# Reviewing an antibody Fv against a Helicobacter DUF2513 domain protein

The surface covered by this binder is a mixed one: greasy helix faces, a glycine-rich turn between two helical stretches, and a nearby loop carrying a lysine. It belongs to a DUF2513 domain-containing protein from Helicobacter sp. 12S02634-8. The binder is an antibody Fv, with heavy-chain residues marked H: and light-chain residues marked L:, each numbered sequentially along its chain. Every structure and every change in binding described here was computed; none was measured.

Target sequence: MEKEMKNIELFDRYTGLIFTELLEEFPLKKWIHIESFTKIPLVNELEHPYENKIFIGTLQWLAEEGYIKMKTPNHYGAECILTGKALALLKSKPKSIQENGKSYGEMLIEMSKIAGGEGFNAVVNAILSKIL

Starting design: VH: EVQLQQSGPELVQPGASVKISCKTSGYTSTDIVFHWVKQSHGKSLEWIGGIALDSGLTSYKQSFKDKATLTVDKSSSTAYMELNSLTSEDSAVYYCATQKLDYWGQGTLVTVSA VL: DILLTQSPAILSVSPGERVSFSCRASQSVGTELHWFQQRINGSPRLLIEYATTRASGIPSRFSGSGSGTDFTLTINSVESEDIADYYCQQPDVGGRTFGSGTKLEIK

The predicted pose of the binder on its target:
Amino acid sequence: MEKEMKNIELFDRYTGLIFTELLEEFPLKKWIHIESFTKIPLVNELEHPYENKIFIGTLQWLAEEGYIKMKTPNHYGAECILTGKALALLKSKPKSIQENGKSYGEMLIEMSKIAGGEGFNAVVNAILSKIL
Amino acid sequence: EVQLQQSGPELVQPGASVKISCKTSGYTSTDIVFHWVKQSHGKSLEWIGGIALDSGLTSYKQSFKDKATLTVDKSSSTAYMELNSLTSEDSAVYYCATQKLDYWGQGTLVTVSA
Amino acid sequence: DILLTQSPAILSVSPGERVSFSCRASQSVGTELHWFQQRINGSPRLLIEYATTRASGIPSRFSGSGSGTDFTLTINSVESEDIADYYCQQPDVGGRTFGSGTKLEIK
Repeated sequence: MEKEMKNIELFDRYTGLIFTELLEEFPLKKWIHIESFTKIPLVNELEHPYENKIFIGTLQWLAEEGYIKMKTPNHYGAECILTGKALALLKSKPKSIQENGKSYGEMLIEMSKIAGGEGFNAVVNAILSKIL
Repeated sequence: EVQLQQSGPELVQPGASVKISCKTSGYTSTDIVFHWVKQSHGKSLEWIGGIALDSGLTSYKQSFKDKATLTVDKSSSTAYMELNSLTSEDSAVYYCATQKLDYWGQGTLVTVSA
Repeated sequence: DILLTQSPAILSVSPGERVSFSCRASQSVGTELHWFQQRINGSPRLLIEYATTRASGIPSRFSGSGSGTDFTLTINSVESEDIADYYCQQPDVGGRTFGSGTKLEIK
């Protein structure tokens, strides 16, 4: 019963990666390149594969819910920046994950450097529980 | 130049625990990540987990979550891996490596005897 | 987890020959695939990062190609010091994995 659907797994993954990338560059605007996140090459194709559609939907949802500001995307990506709402969340400190004095944002960045296991997903799930 | 020096070989009995060290030198910052990798005889490399030196934050492969415990000593720039409840399946060479897997320790042989 | 399948398990070639190692991913990894060499009794050594970029100090006879799911490591003229096991590896945030390995032997 608790196995996530593929679309939700991708949404969670992409949300974590988007927040990580934008936080590392904040307050500079960052070009979010779809292929860098989905890892699916866009060679002369006019239609996006499924993963890219979910990624674009994730960007649009985060913008509509007030977590990022985004210029109109083109076929390859969009220029984005975190909002104050997202930054406030990412600067807050969890109490139910490893006790180390780090904010959600700091934990995302460190877990992306380790890049493996359950650590990155655990932080993303904690962030998403605060969003919802 | 970055160097990772691991502790020496271990011969241990089933059910025991072992703690392996990995000391880095030549780094000028504390934002180091240590990875731990298992290589059983005649088999491929298997990522166990990683730990950030500065924060002590860890991430584990699920199959190693109850087997391995990663810690760091920030003052000595040393990472540790403890393996518990050892069985013959834990006999392997264990490596530490840096964030990009570009610098590796010399490996630590753990042999679990019957 | 992303499964990396290397083939063949063993390559036997003569010195000076061109040899190619295959790595196939169970899902697309883009260009995020790295190659390692491990000589007998040695630690792994990074050869190629991001599918095509030689790591520092790696001889030009080593090259990598591919993207998505199919990747190739090539040695254009094998030398005796190239006797080793070769592994591909991918660094995904959800789980790092290594390939099964290919052993290079010199006839």

In the starting model, the heavy chain lay over target residues M107 to I114 and the turn at G116 and G117. The light chain reached target K39, R13, L17 and F120. Each variant carried three mutations on the running best and was compared with it; a variant predicted to bind better became the new running best.

## Heavy loop 2 over the M107–M111 helix

The first variant combined H:L57A, L:V29I and L:G94T. H:L57, in CDR-H2, packed against target Q98, N100, M107, E110 and M111. L:V29 in CDR-L1 lightly met K39, and L:G94 in CDR-L3 lightly met R13, G116 and G117. Predicted affinity fell sharply, and the running best stayed as it was. The model gave no placement of the complex that could be trusted, so there were no new contacts to read. A likely contributor is alanine's small size, which leaves much of leucine's nonpolar contact unfilled.

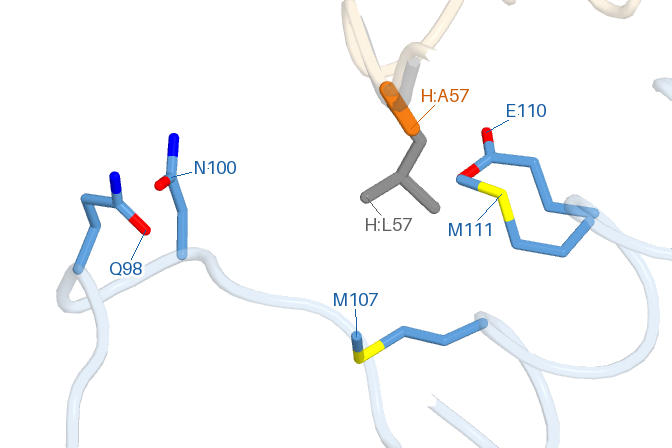
H:L57A beside target Q98, N100, M107, E110 and M111, with the old side chain gray, the new one orange and the target's residues blue. These views use one predicted model apiece and draw its polar contacts as dashes; some don't hold up in repeat predictions, and the text doesn't count them.

The next variant carried H:G56T, H:L57P and H:S59D, all in CDR-H2. H:G56 only grazed target Q98, H:L57 made the broad packing contact just described, and the side chain of H:S59 hydrogen-bonded to the backbone of G116 and G119. The variant was predicted to bind far worse and was not carried forward. Its pose was again too uncertain to interpret. Proline, smaller than leucine and more rigid, probably could not replace that packing, though the mutations were not separated.

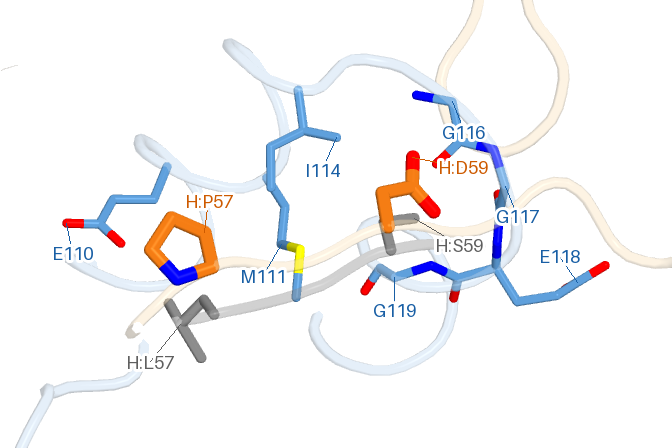
H:L57P and H:S59D laid onto the earlier design's pose, near target E110, M111, I114, G116, G117, E118 and G119.

## Heavy loops 1 and 3 at K113 and I114

This variant joined H:V33I in CDR-H1, H:T58A in CDR-H2 and H:K100Q in CDR-H3. H:V33 packed on target I114, H:T58 hydrogen-bonded to Q98 through both its backbone and its side chain, and H:K100 had no steady target contact. The predicted effect was positive, and all three mutations entered the running best. H:I33 now packed on K113 and I114, and the side chain of H:Q100 hydrogen-bonded to the backbone of K113. H:A58 kept only light contact with M111 and I114, while H:D54 lost its salt bridge with K102. Isoleucine's slightly larger nonpolar surface may have helped, but the contacts do not settle which mutation mattered.

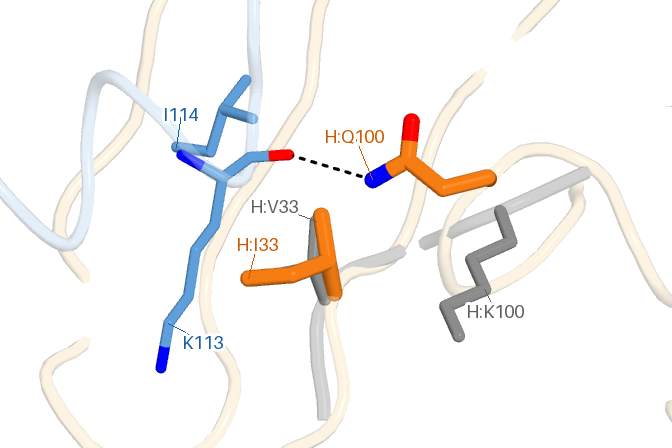
H:V33I and H:K100Q beside target K113 and I114.

## Light loops at K39 and the L17–F120 patch

Here H:Q99N in CDR-H3 came with L:G30L in CDR-L1 and L:G94F in CDR-L3. H:Q99 had no steady target contact at this stage, L:G30 brushed K39, and L:G94 lightly met R13, G116 and G117. The variant was predicted to bind better and became the running best. L:L30 packed on K39, and L:F94 packed on R13, L17, F120 and N121. Some polar contacts disappeared, including the salt bridge from L:D92 to R13 and the hydrogen bond from H:Q100 to K113. The new nonpolar contact, notably the phenylalanine ring beside L17 and F120, plausibly outweighed them.

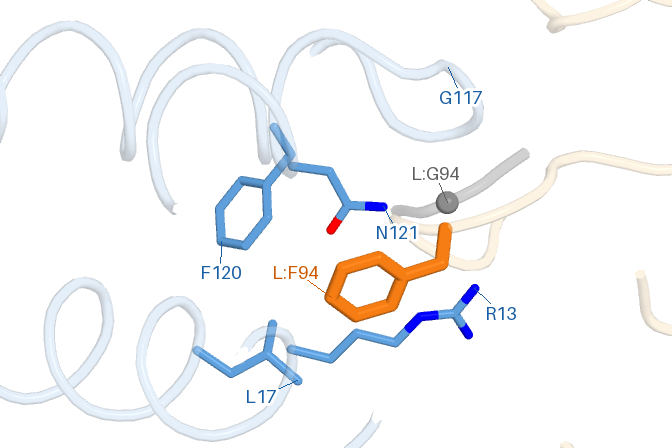
L:G94F beside target R13, L17, G117, F120 and N121.

The following variant held H:I33V, L:L30G and L:F94T. In the running best, H:I33 packed on target I114, L:L30 on K39, and L:F94 on R13, L17, F120 and N121. Predicted affinity fell, though not drastically, and the running best was kept. H:V33 still packed on K113 and I114, L:G30 formed a backbone-to-backbone hydrogen bond with K39, and L:D92 regained its salt bridge with R13. L:T94, however, made only light contact with its neighbors. The recovered polar contacts probably did not repay the lost nonpolar packing.

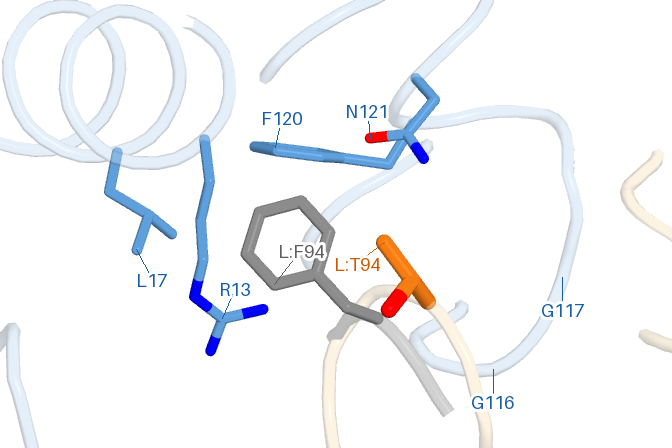
L:F94T beside target R13, L17, G116, G117, F120 and N121.

Next came H:G50S in CDR-H2 with L:F94Y and L:R96D in CDR-L3. H:G50 lay lightly against target I114, L:F94 held its patch around L17 and F120, and the side chain of L:R96 hydrogen-bonded to the backbone of I114 and A115. This combination was predicted to be strongly deleterious, so the running best did not change. No dependable pose emerged. Aspartate is much shorter than arginine and may not have reached the same backbone positions.

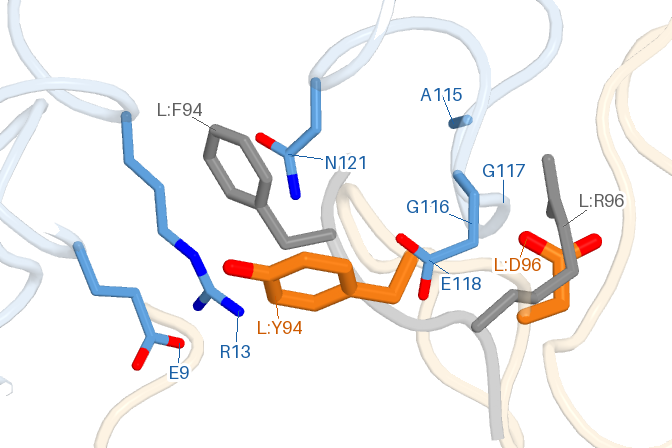
L:F94Y and L:R96D laid onto the earlier design's pose, near target E9, R13, A115, G116, G117, E118 and N121.

## The I114 contact and the S112–G116 turn

The next variant contained H:I33L, H:G50L and L:V29L. H:I33 packed on target I114, H:G50 sat lightly beside the same residue, and L:V29 just reached K39. The variant was predicted to bind much worse and was set aside. The complex could not be placed with confidence. Leucine adds considerable bulk where glycine had no side chain, so crowding at H:50 is a reasonable suspicion, not an isolated cause.

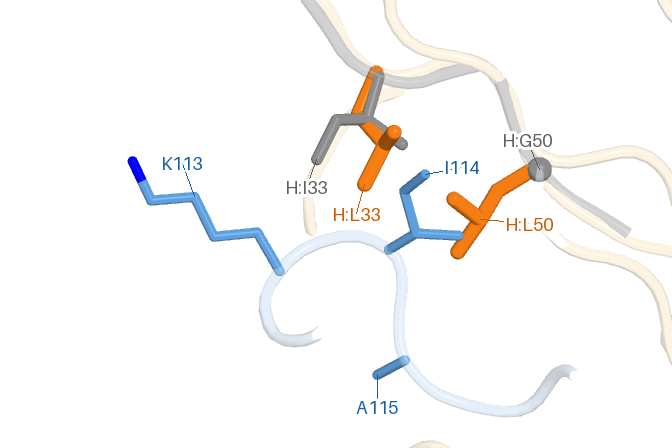
H:I33L and H:G50L laid onto the earlier design's pose, near target K113, I114 and A115.

Another variant brought together H:S55H in CDR-H2, L:L30K in CDR-L1 and L:V93Y in CDR-L3. The side chain of H:S55 hydrogen-bonded to target E110, and L:L30 packed on K39. L:V93 packed on S112 and F120 and shared a backbone-to-backbone hydrogen bond with G116. The predicted effect was strongly negative, and nothing was carried forward. Without a credible pose, the cause stays open; tyrosine may simply have been too large for valine's packed position.

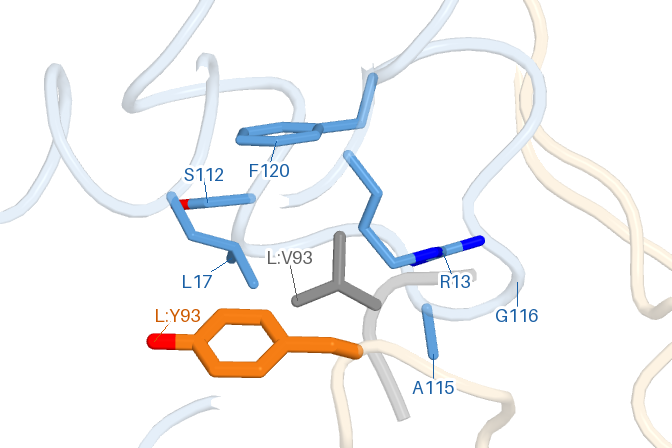
L:V93Y beside target R13, L17, S112, A115, G116 and F120.

## Charged and polar contacts near K39 and E110

L:E32R, L:F94H and L:R96Q formed the next variant. L:E32, in CDR-L1, made a salt bridge with target K39, L:F94 packed around L17 and F120, and L:R96 hydrogen-bonded to the backbone of I114 and A115. Predicted affinity dropped steeply, leaving the running best in place. The predicted arrangement was not reliable enough to show new contacts. Arginine at L:32 would replace an attraction to K39 with a repulsion, a probable part of the loss.

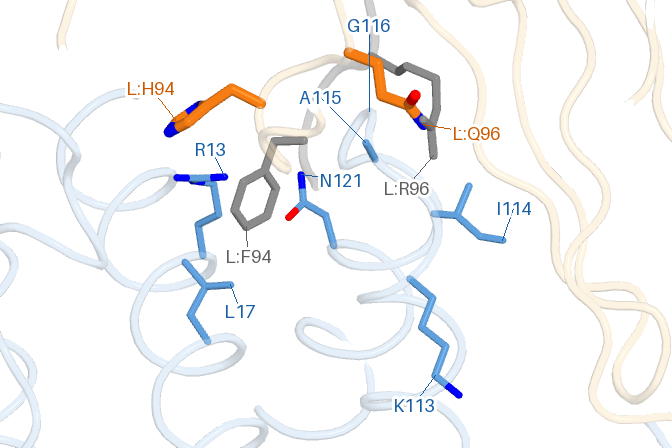
L:F94H and L:R96Q beside target R13, L17, K113, I114, A115, G116 and N121.

L:E32R appeared again, now with H:S55D and L:G95A. L:E32 still paired with target K39, the side chain of H:S55 hydrogen-bonded to E110, and L:G95 in CDR-L3 touched G116 lightly. The variant was predicted to bind far worse, and the running best stood. The modelled interface was once more unsettled. Two of the mutations put like charges near each other, arginine by K39 and aspartate by E110, which could account for some of the damage.

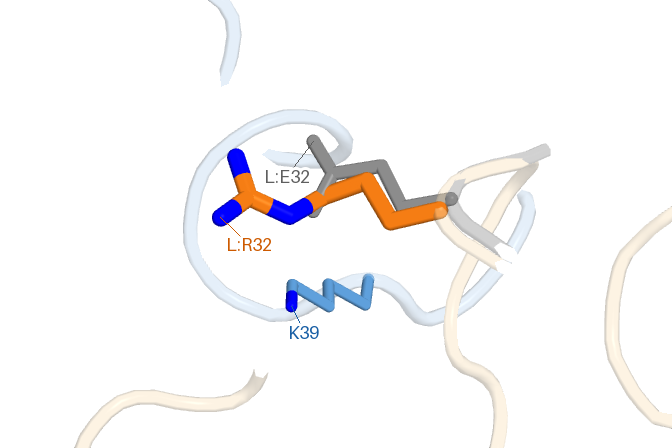
L:E32R laid onto the earlier design's pose, near target K39.

## Light loop 3 beside A115

This variant combined H:D31E in CDR-H1, L:V29I in CDR-L1 and L:P91V in CDR-L3. H:D31 had no steady target contact, L:V29 lightly met K39, and L:P91 lightly met A115. The combination was predicted to be beneficial and became the running best. L:V91 now packed on A115, and L:V93 gained contact with L17, while H:E31 and L:I29 had no steady target contact. Valine's nonpolar fit against A115 is the clearest visible gain, though its share of the improvement was not isolated.

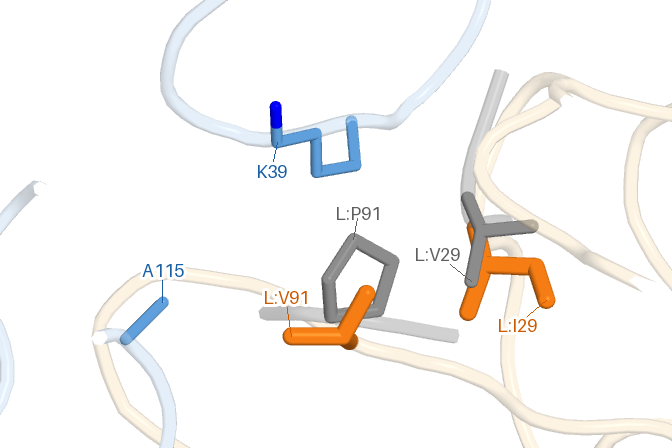
L:P91V and L:V29I near target K39 and A115.

## Both chains around I114 and the glycine turn

The next variant carried H:I33V, H:S55N and H:A58T. H:I33 packed on target K113 and I114, the backbone of H:S55 hydrogen-bonded to N100, and H:A58 lightly met M111 and I114. The variant was predicted to bind far worse, and the mutations were dropped. Its pose was not trustworthy. The earlier contacts do not explain so large a loss, since valine at H:33 and threonine at H:58 had both appeared in confidently modelled complexes.

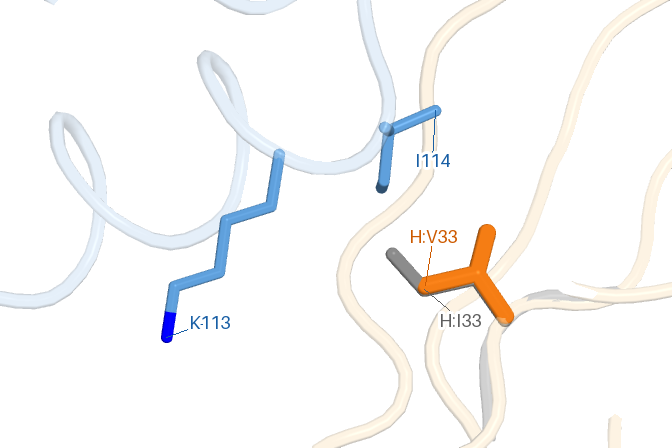
H:I33V laid onto the earlier design's pose, near target K113 and I114.

H:G50P, H:S59M and L:R96S were then combined. H:G50 lay lightly by target I114. H:S59 packed on I114, and its side chain hydrogen-bonded to the backbone of E118 and G119. L:R96 made its own side-chain hydrogen bonds to the backbone of I114 and A115. A large fall in affinity was predicted, and the running best was retained. No firm placement was available. Methionine cannot supply serine's hydroxyl group, so lost hydrogen bonding is one plausible factor.

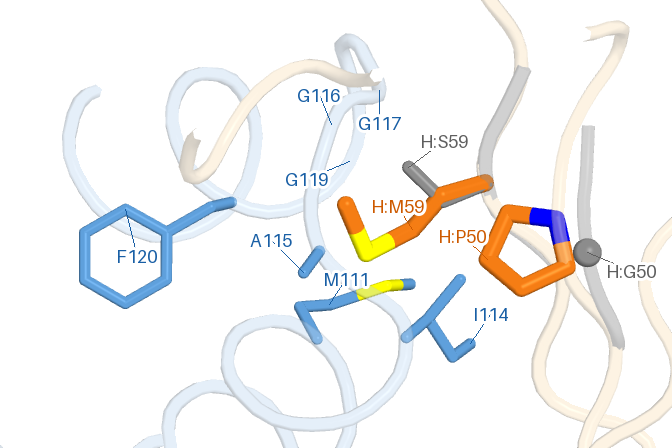
H:S59M and H:G50P laid onto the earlier design's pose, near target M111, I114, A115, G116, G117, G119 and F120.

Another variant paired H:H35N in CDR-H1 with L:L30K and L:F94L. H:H35 packed on target I114, L:L30 on E35, K39 and P41, and L:F94 on R13, L17, F120 and N121. It was predicted to be highly deleterious and did not replace the running best. The model again offered no secure pose. Lysine at L:30 would bring a positive charge toward K39, though nearby E35 makes that explanation tentative.

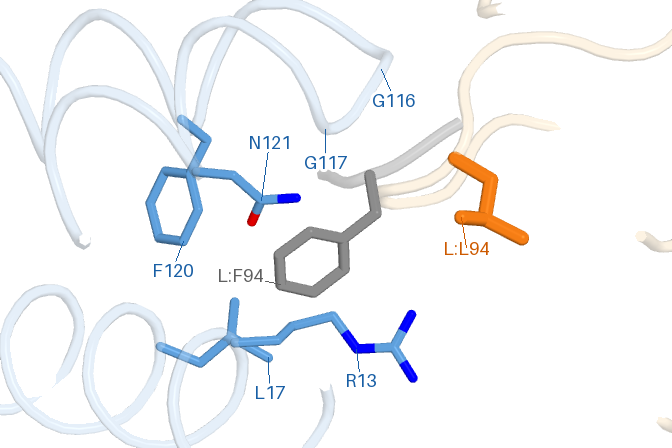
L:F94L beside target R13, L17, G116, G117, F120 and N121.

## The resulting interface

The best design overall was the variant that introduced H:D31E, L:V29I and L:P91V on top of the earlier gains. It was predicted to bind far better than the starting design, with a confidently modelled interface.

Final design: VH: EVQLQQSGPELVQPGASVKISCKTSGYTSTEIIFHWVKQSHGKSLEWIGGIALDSGLASYKQSFKDKATLTVDKSSSTAYMELNSLTSEDSAVYYCATNQLDYWGQGTLVTVSA VL: DILLTQSPAILSVSPGERVSFSCRASQSILTELHWFQQRINGSPRLLIEYATTRASGIPSRFSGSGSGTDFTLTINSVESEDIADYYCQQVDVFGRTFGSGTKLEIK

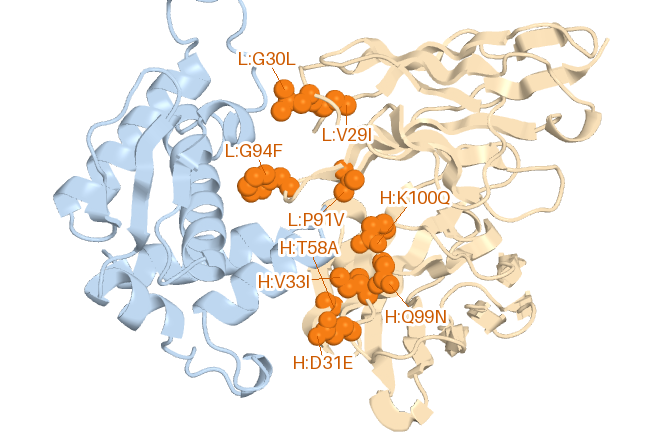
The whole final complex, with the target pale blue, the binder pale orange and the side chains that differ from the start shown as orange spheres.

## What this target wants from a binder

The predictions favor nonpolar side chains over the target's greasy patches. H:57 is best kept as leucine against M107, E110 and M111; alanine and proline each appeared only in much weaker variants. Isoleucine at H:33 suits K113 and I114, though neither valine nor leucine was tested alone there. On the light chain, phenylalanine at L:94 covers L17 and F120. Threonine, tyrosine, histidine and leucine there all came in losing combinations, so aromaticity alone is not a safe guide. Valine fits at L:91 and L:93, where tyrosine at L:93 is a risk.

Polar contacts need equal care. The predictions favor glutamate at L:32 facing K39, arginine at L:96 reaching the backbone of I114 and A115, and serine at H:59 near E118 and G119. They also favor keeping glycine at H:50, since serine, leucine and proline all accompanied large losses, and serine at H:55, where histidine, aspartate and asparagine did too.

Above all, avoid extra positive charge near K39: arginine at L:32 and lysine at L:30 each appeared twice, always in much weaker variants. Because mutations came in threes, these are preferences to test singly, not established rules.